The surface this binder covers is made of helices and neighbouring loops on a transposase family protein from Bacillaceae. It mixes hydrophobic side chains with charged groups and exposed backbone.

The target sequence is: MIEILYQLDEHLLFISSYQEANQLTFVLKRETKSASCPHCGHLSHRPHSTYIRTIHDLPVGDQAVILIIQLHKWFCNQTDCTTKIFTEKVPWLSPYRRKTKRLEDTLRTIAFSMSCLQAEKVCQRLHMPTSHDSLLDLIKYTSVTEIADPSPFCGH

The starting design is a 79-residue minibinder: HKSMKILIALLIILIIIMGPVSPEDYEKAKELLEEAEKSDDEDYKKAKKKAKKFLKEIKKKFPNYSSIADALIDLIDDH

Predicted complex (target, then binder):
Amino acid sequence: MIEILYQLDEHLLFISSYQEANQLTFVLKRETKSASCPHCGHLSHRPHSTYIRTIHDLPVGDQAVILIIQLHKWFCNQTDCTTKIFTEKVPWLSPYRRKTKRLEDTLRTIAFSMSCLQAEKVCQRLHMPTSHDSLLDLIKYTSVTEIADPSPFCGH
Amino acid sequence: HKSMKILIALLIILIIIMGPVSPEDYEKAKELLEEAEKSDDEDYKKAKKKAKKFLKEIKKKFPNYSSIADALIDLIDDH
């Protein structure tokens, strides 16, 4: 359990977990002493506020996993930077995404290998429930330089 | 061939899932993947058999992953 979370991010602190039906929810917070401004790159040591992200991750055992993560916003202290308050960059989680990058990579692999109908069914059986539209979104936002197969089957 | 491509995808999924669980079984799954990627379509039955054997071992070793292992076995058998 802790090893799976630590492999994701060493700065994650476990608060609690609970099980509901076939779902395992981890309540976490991410603690660092500083964060880099995404615009200017300089470090901030001044936290502004906190916010909560609800994120899906890879299954643990036969259970779907949800992460509820407290994250920080920070002040950018550089006077010549147009950014005043920023969210910390989390290497395993993209802004506005509701899935960890490792879950997205897994779903992308499935979507590139089979029809969307088959892919949706497979995700359900693997405790990674994902809609047809969500699979298509993952294909659309794949980098053009990250093509292992020239055409995804799911996009037919 | 489509059947081999699906098998390769399922092995990649297994590698990703096994990484946090067991470094030993992660490496075994990687070996199976490498072997399948080098194989021709005529080698498909052999690759399928090895993957199913490995998944049955995972099911015994990690009972809390038995539903995932069974799902992958069934998907392999459907092709």

Every structure and every statement about binding here comes from computation, not experiment.

At the start, the binder's first helix lays Ile12, Ile13 and Ile16 against target residues including Leu58, Thr109 and Leu126. Its fourth helix and the preceding loop run from the target's Gly61 and Asp62 to Val122 and Arg125. Each round modifies the baseline, meaning the best design so far.

Round 1 makes the substitutions K5Q, G19S, N64T and S67K, which, from what the model says, likely diminish binding. The binder gives up Lys5, which forms a salt bridge with target Asp149, and Ser67, which hydrogen-bonds to target His127. The variant cannot be placed reliably, so its new contacts are unknown.

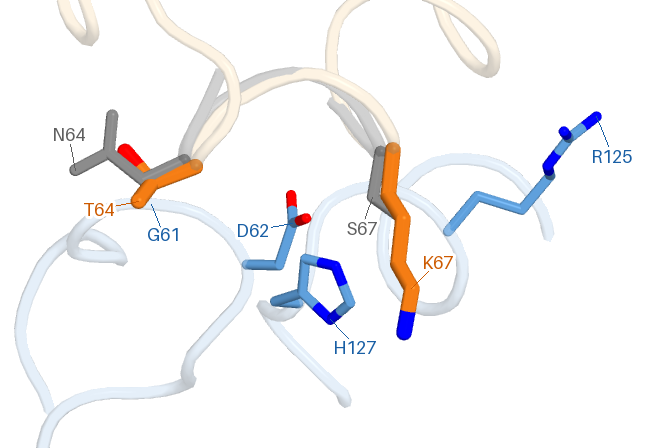
S67K and N64T are shown with target Gly61, Asp62, Arg125 and His127, with old side chains gray, new ones orange and target residues blue. Throughout, dashed lines are the polar contacts of just the one model drawn; the text counts only contacts that most of the models share.

For round 2, consider A9H, S67K, I68N and A71Q, which together tend to worsen predicted binding. In the baseline, binder Ile68 rests against target Pro59 and His127, and binder Ala71 against target Arg125. Polar replacements might disturb that packing, but no dependable structure emerges to show it.

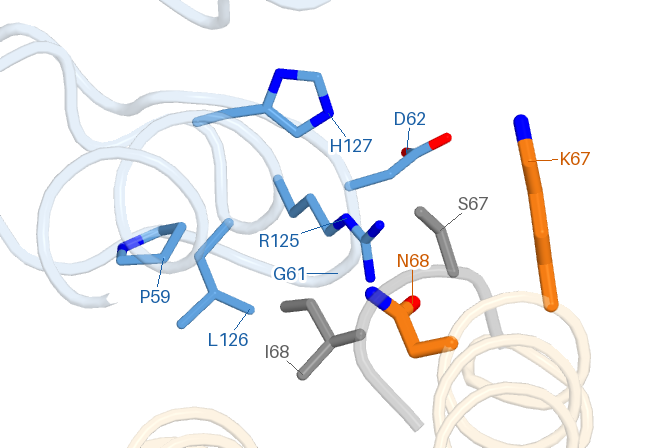
I68N and S67K appear with target Pro59, Asp62 and His127.

Once A9G, Y65H, S67A and D74E are introduced in round 3, the modelled interaction weakens. Binder Tyr65 normally hydrogen-bonds to the backbone of target Gly61, and binder Asp74 pairs with target Arg125. Both contacts could suffer, and glycine can loosen a helix, but the variant's position is too uncertain to identify a cause.

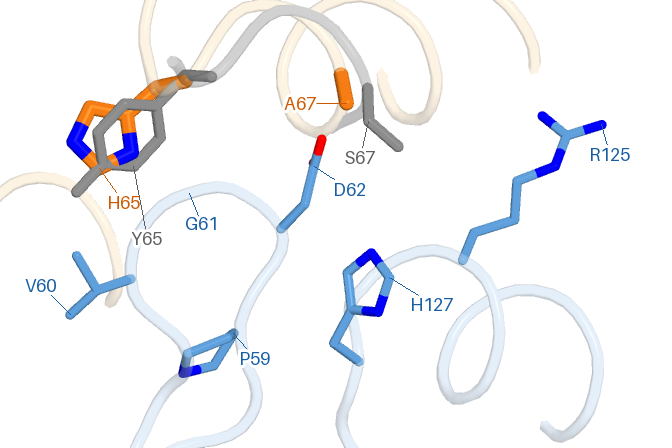
S67A and Y65H are drawn beside target Gly61, Asp62 and His127.

With I13L and I68L in round 4, the design is expected to become a weaker binder. The binder's original Ile13 nestles among target Thr106, Ile110 and Leu126. Leucine keeps isoleucine's size and hydrophobicity but moves the branch point, so shape may matter at one or both sites. No trustworthy complex is available to check this.

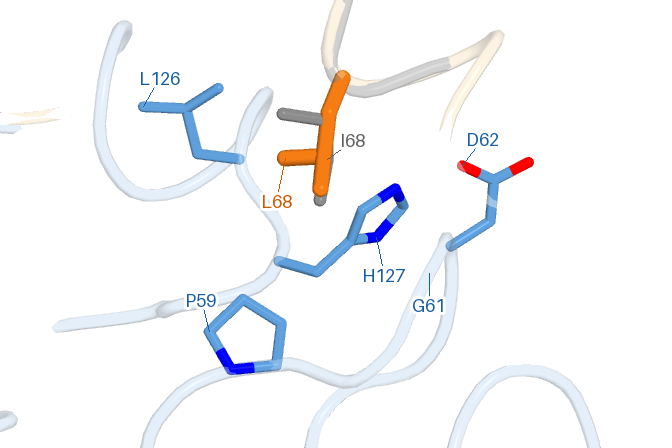
I68L is shown among target Pro59, Asp62, Leu126 and His127.

In round 5, our model estimates that I12T, I16L, I68Y and L72A diminish binding. All replace hydrophobic residues that lie against the target, and alanine probably cannot reach target Leu126 as binder Leu72 does. The variant finds no clear placement, and the effects cannot be separated.

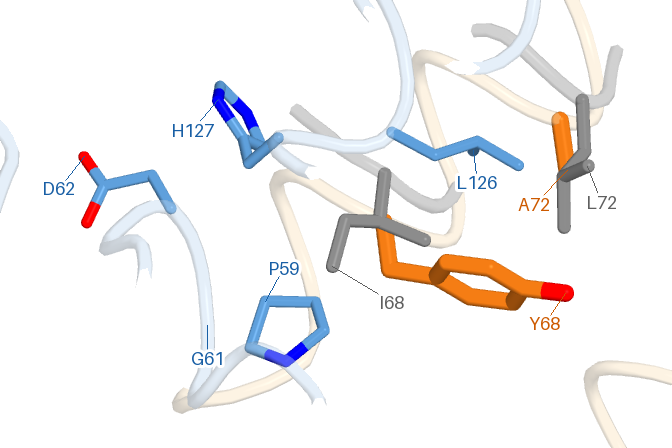
I68Y and L72A appear with target Pro59, Leu126 and His127.

When I13T and A71V are modelled in round 6, the complex is destabilized. Threonine puts a smaller, polar group into the hydrophobic site of binder Ile13, while valine adds bulk where binder Ala71 meets target Arg125. Either could be costly, though the new geometry is unresolved.

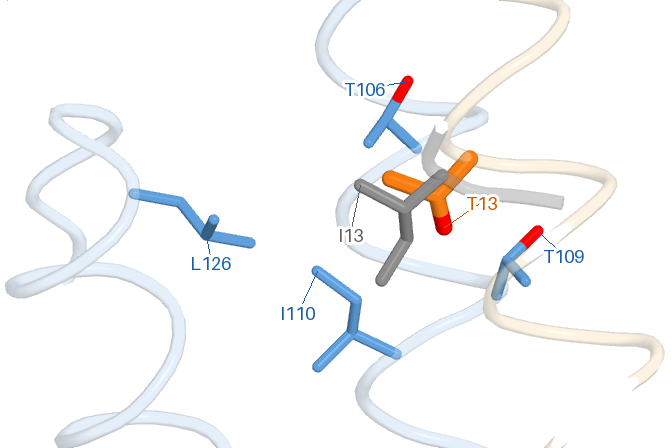
I13T is shown with target Thr106, Thr109, Ile110 and Leu126.

Round 7 brings K5R, I6L, P20T and L75Y, which the model suggests are likely to reduce binding. In the baseline, binder Pro20 sits against target Ile4 and Gln7, and binder Leu75 against target Val122. Both sites change shape, but without a credible arrangement of the chains, contacts cannot explain the loss.

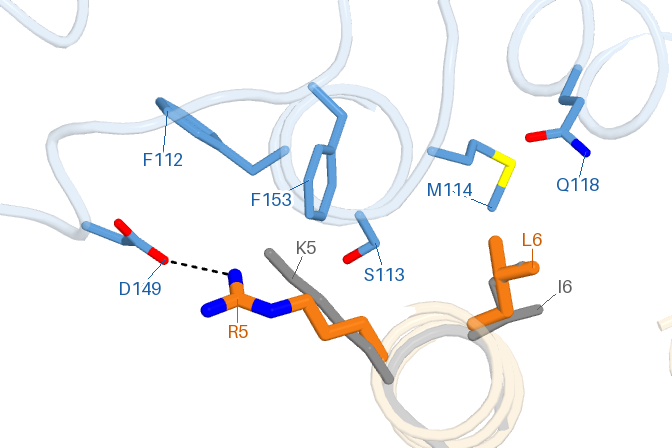
K5R and I6L are drawn with target Phe112, Ser113, Asp149 and Phe153.

For round 8, take Y65F and A71E, which tend to worsen computed binding. Phenylalanine lacks the hydroxyl with which binder Tyr65 probably bonds to target Gly61. Glutamate might in principle pair with target Arg125, but the model settles on no binding mode. The starting design is still the baseline.

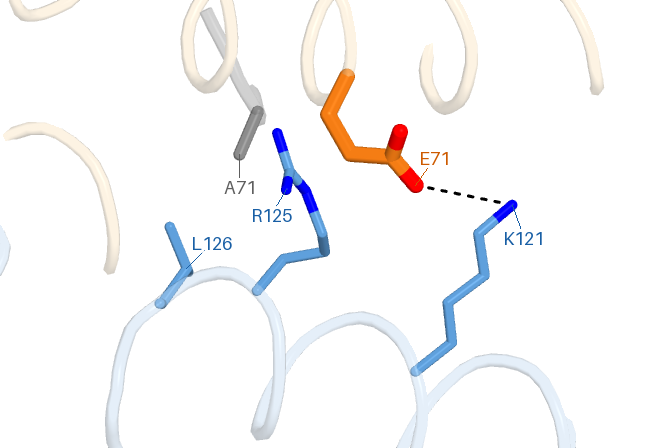
A71E appears beside target Lys121, Arg125 and Leu126.

Once I16T and I68T are introduced in round 9, the predicted interaction strengthens greatly. Binder Thr16 lies against target Leu58 just as isoleucine does. Binder Thr68 gives up packing against target Pro59 and His127, but keeps its backbone hydrogen bond to target Asp62 and adds one from its hydroxyl. The binder's Ser66 backbone and Ser67 side chain also gain bonds to that aspartate.

A carboxylate suits the start of a helix, where backbone NH groups lack partners, so this network plausibly explains the gain, although neither substitution is tested alone. Both are carried into the new baseline.

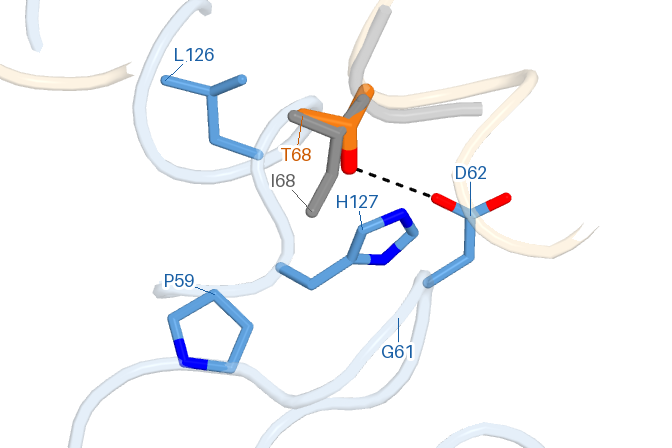
I68T is shown with target Pro59, Gly61, Asp62 and His127.

With I6V and S39A in round 10, the design is predicted to bind neither more tightly nor more weakly. Binder residue 6 only grazes target Ser113 in either form, and binder residue 39 makes no lasting contact. Binder Lys5 loses the hydrogen bond it makes in this baseline to the backbone of target Phe112, at no evident cost. Neither substitution is kept.

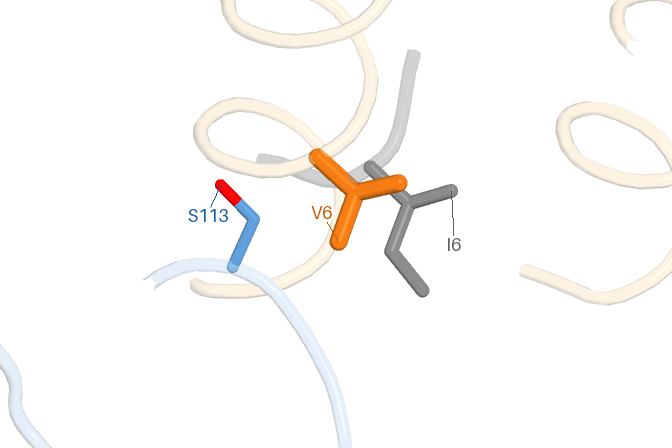
I6V is drawn next to target Ser113.

In round 11, our model estimates that K5R and A71V sharply diminish binding. Binder Arg5 keeps the bond to target Phe112 and adds contact with Phe153, while binder Val71 touches target Leu126 as well as Arg125. However, binder Ser66 loses its bond to target Asp62, and binder Asp74 no longer packs against target Arg125. Added bulk may be shifting the fourth helix.

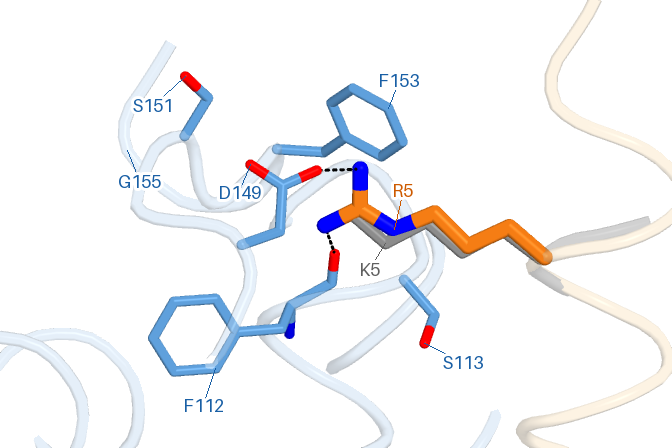
K5R appears with target Phe112, Asp149 and Phe153.

When K2R and K46R are modelled in round 12, the complex is essentially unaffected. Binder Arg2 reaches target Phe153, where lysine has no steady partner, and binder residue 46 stays out of the interface. An extra contact need not bring a gain, and the baseline stands.

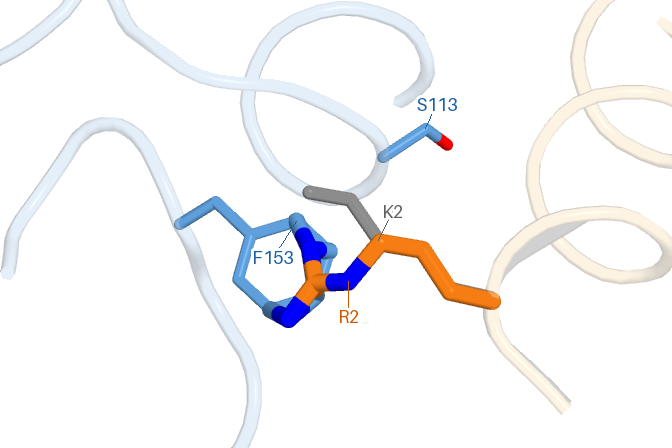
K2R is shown with target Ser113 and Phe153.

Round 13 makes S67R and L72K, which, according to the model, likely diminish binding severely. Binder Ser67 had offered its hydroxyl to target Asp62 and His127, and binder Leu72 had covered target Leu126. Long, charged replacements may crowd the first site or bury a charge at the second, but the variant has no reliable placement.

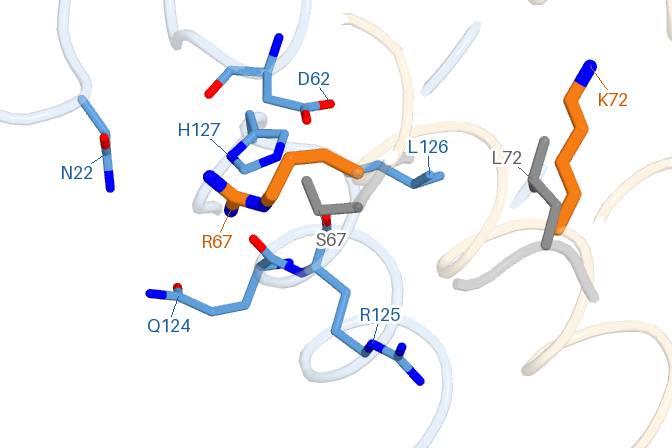
S67R and L72K, laid onto the earlier design's pose, appear with target Asp62, Leu126 and His127.

For round 14, consider I13Y, N64G, S67Q and L72M, which together tend to improve predicted binding. Binder Tyr13 retains target Thr106 and Leu126, trades Ile110 for Pro59 and Met128, and hydrogen-bonds to the Leu126 backbone. A ring tipped with a hydroxyl seems suited to this largely hydrophobic site with an accessible backbone partner.

Binder Gly64 and Gln67 keep their backbone bonds to target Asp62, although the serine's side-chain bonds disappear, and binder Met72 only brushes target Leu126. Elsewhere, binder Thr68 gains bonds to target Gly61 and His127, and binder Ile6 settles against target Met114. The credit cannot be divided, and all four substitutions enter the baseline.

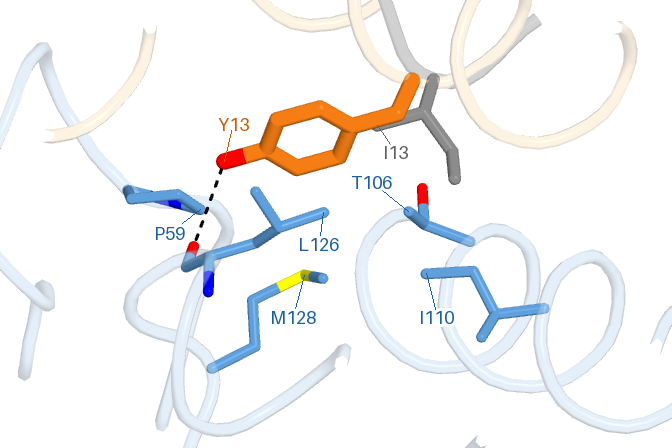
I13Y is drawn among target Pro59, Thr106, Ile110, Leu126 and Met128.

Once A47L, K60R, Q67T and L75T are introduced in round 15, the computed interaction persists at about the same strength. Binder Thr67 makes side-chain bonds to target Asp62 and His127, but binder Thr68 loses its bond to that histidine, and binder Thr75 largely withdraws from target Val122 and Leu126. These changes may cancel. The other two sites lie outside the interface, and nothing is carried forward.

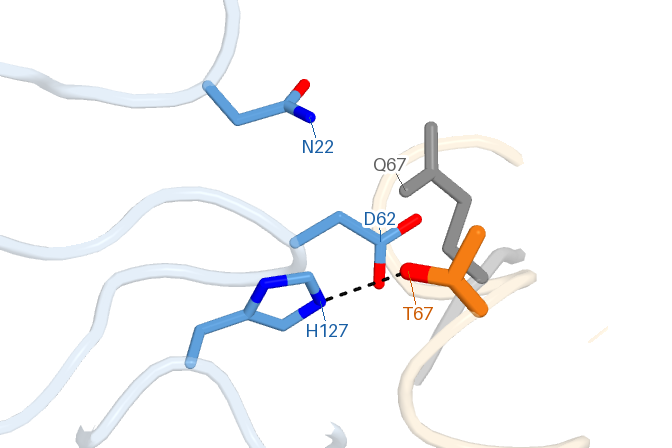
Q67T is shown with target Asn22, Asp62 and His127.

With K2R and A71V in round 16, the design becomes a weaker binder in the prediction. Binder Arg2 merely skims the surface around target Ser113. Binder Val71 again reaches target Leu126, and binder Leu75 loses its hold on that residue. Since K2R is tolerated in round 12, on an earlier baseline, valine is the likelier cause.

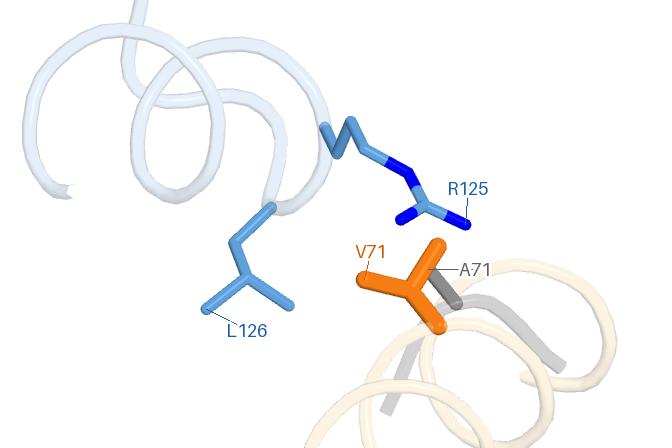
A71V appears beside target Arg125 and Leu126.

In round 17, our model estimates that I12K and G19K leave binding about the same. Binder Lys12 leans on target Thr109 as isoleucine does, presumably through its hydrocarbon stem. Binder Lys19 finds no steady partner, and the neighbouring Pro20 loses its packing against target Gln7. The baseline is unchanged.

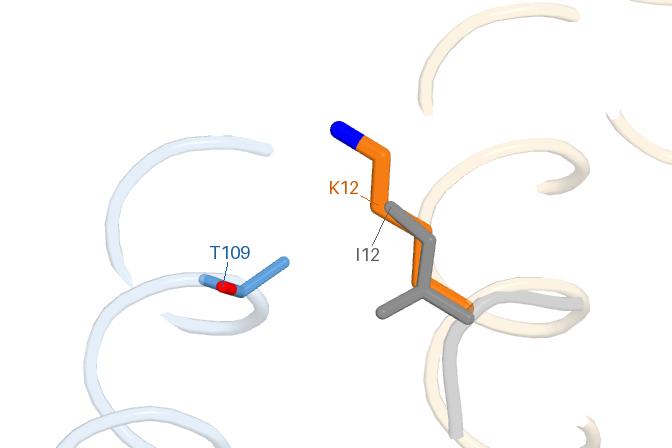
I12K is drawn with target Thr109.

When I12K and A71V are modelled in round 18, the complex is destabilized. Binder Lys12 still meets target Thr109, and binder Val71 again adds contact with target Leu126. Meanwhile, binder Tyr13 loses target Pro59 and its bond to Leu126, and binder Thr68 loses its bond to target His127. Comparison with round 17 points to valine, whose branched side chain may wedge the surfaces apart.

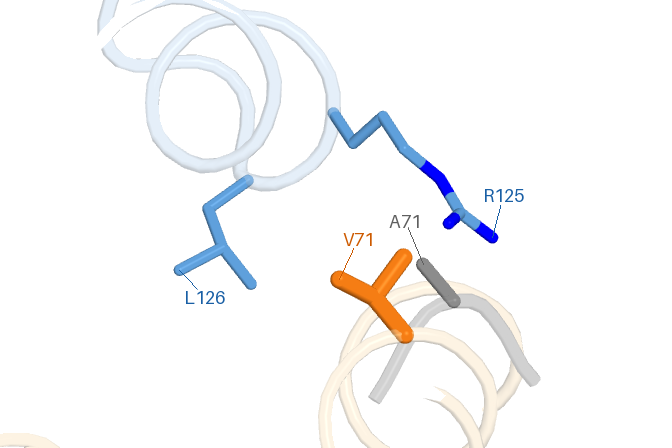
A71V is shown with target Arg125 and Leu126.

Round 19 makes H1S and K5R, which, from what the model says, likely have no effect on binding. Binder residue 1 stays free of the target, while binder Arg5 rests on target Phe153 in place of lysine's glancing contacts. Neither is kept, but this tolerance further implicates A71V in round 11.

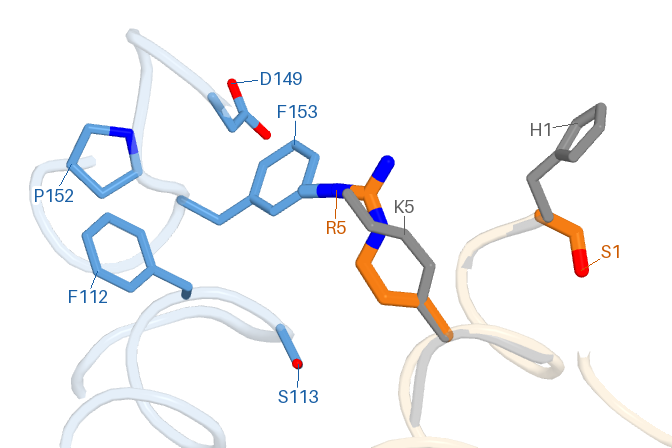
K5R and H1S appear with target Phe112, Asp149, Pro152 and Phe153.

The best design overall comes from round 14. It carries I13Y, I16T, N64G, S67Q, I68T and L72M, has a confidently modelled interface, and is predicted to bind far better than the start.

Its sequence is: HKSMKILIALLIYLITIMGPVSPEDYEKAKELLEEAEKSDDEDYKKAKKKAKKFLKEIKKKFPGYSQTADAMIDLIDDH

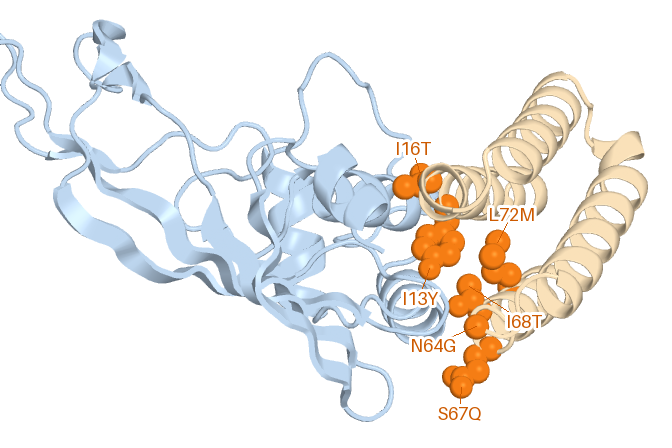
The whole final complex shows the target in pale blue and the binder in pale orange, with side chains that differ from the start as orange spheres.

Against this target, the predictions favor hydrogen-bond donors around Asp62, supplied by the binder's backbone at positions 64 and 66 to 68 and by a small hydroxyl-bearing side chain, threonine, at 68. They also favor tyrosine at binder position 13, facing target Pro59, Thr106, Leu126 and Met128. Both preferences are inferred from grouped substitutions. In support, binder Thr16 covers target Leu58, binder Leu75 covers target Val122 and Leu126, and binder Asp74 pairs with target Arg125.

The binder's N-terminus and position 12 appear tolerant, and position 67 accepts serine, glutamine or threonine. Every variant with a positive charge at 67 or 72 fares worse, though always alongside other changes. Most consistently, the predictions favor keeping alanine at binder position 71 and avoiding larger side chains against the target's Arg125 and Leu126.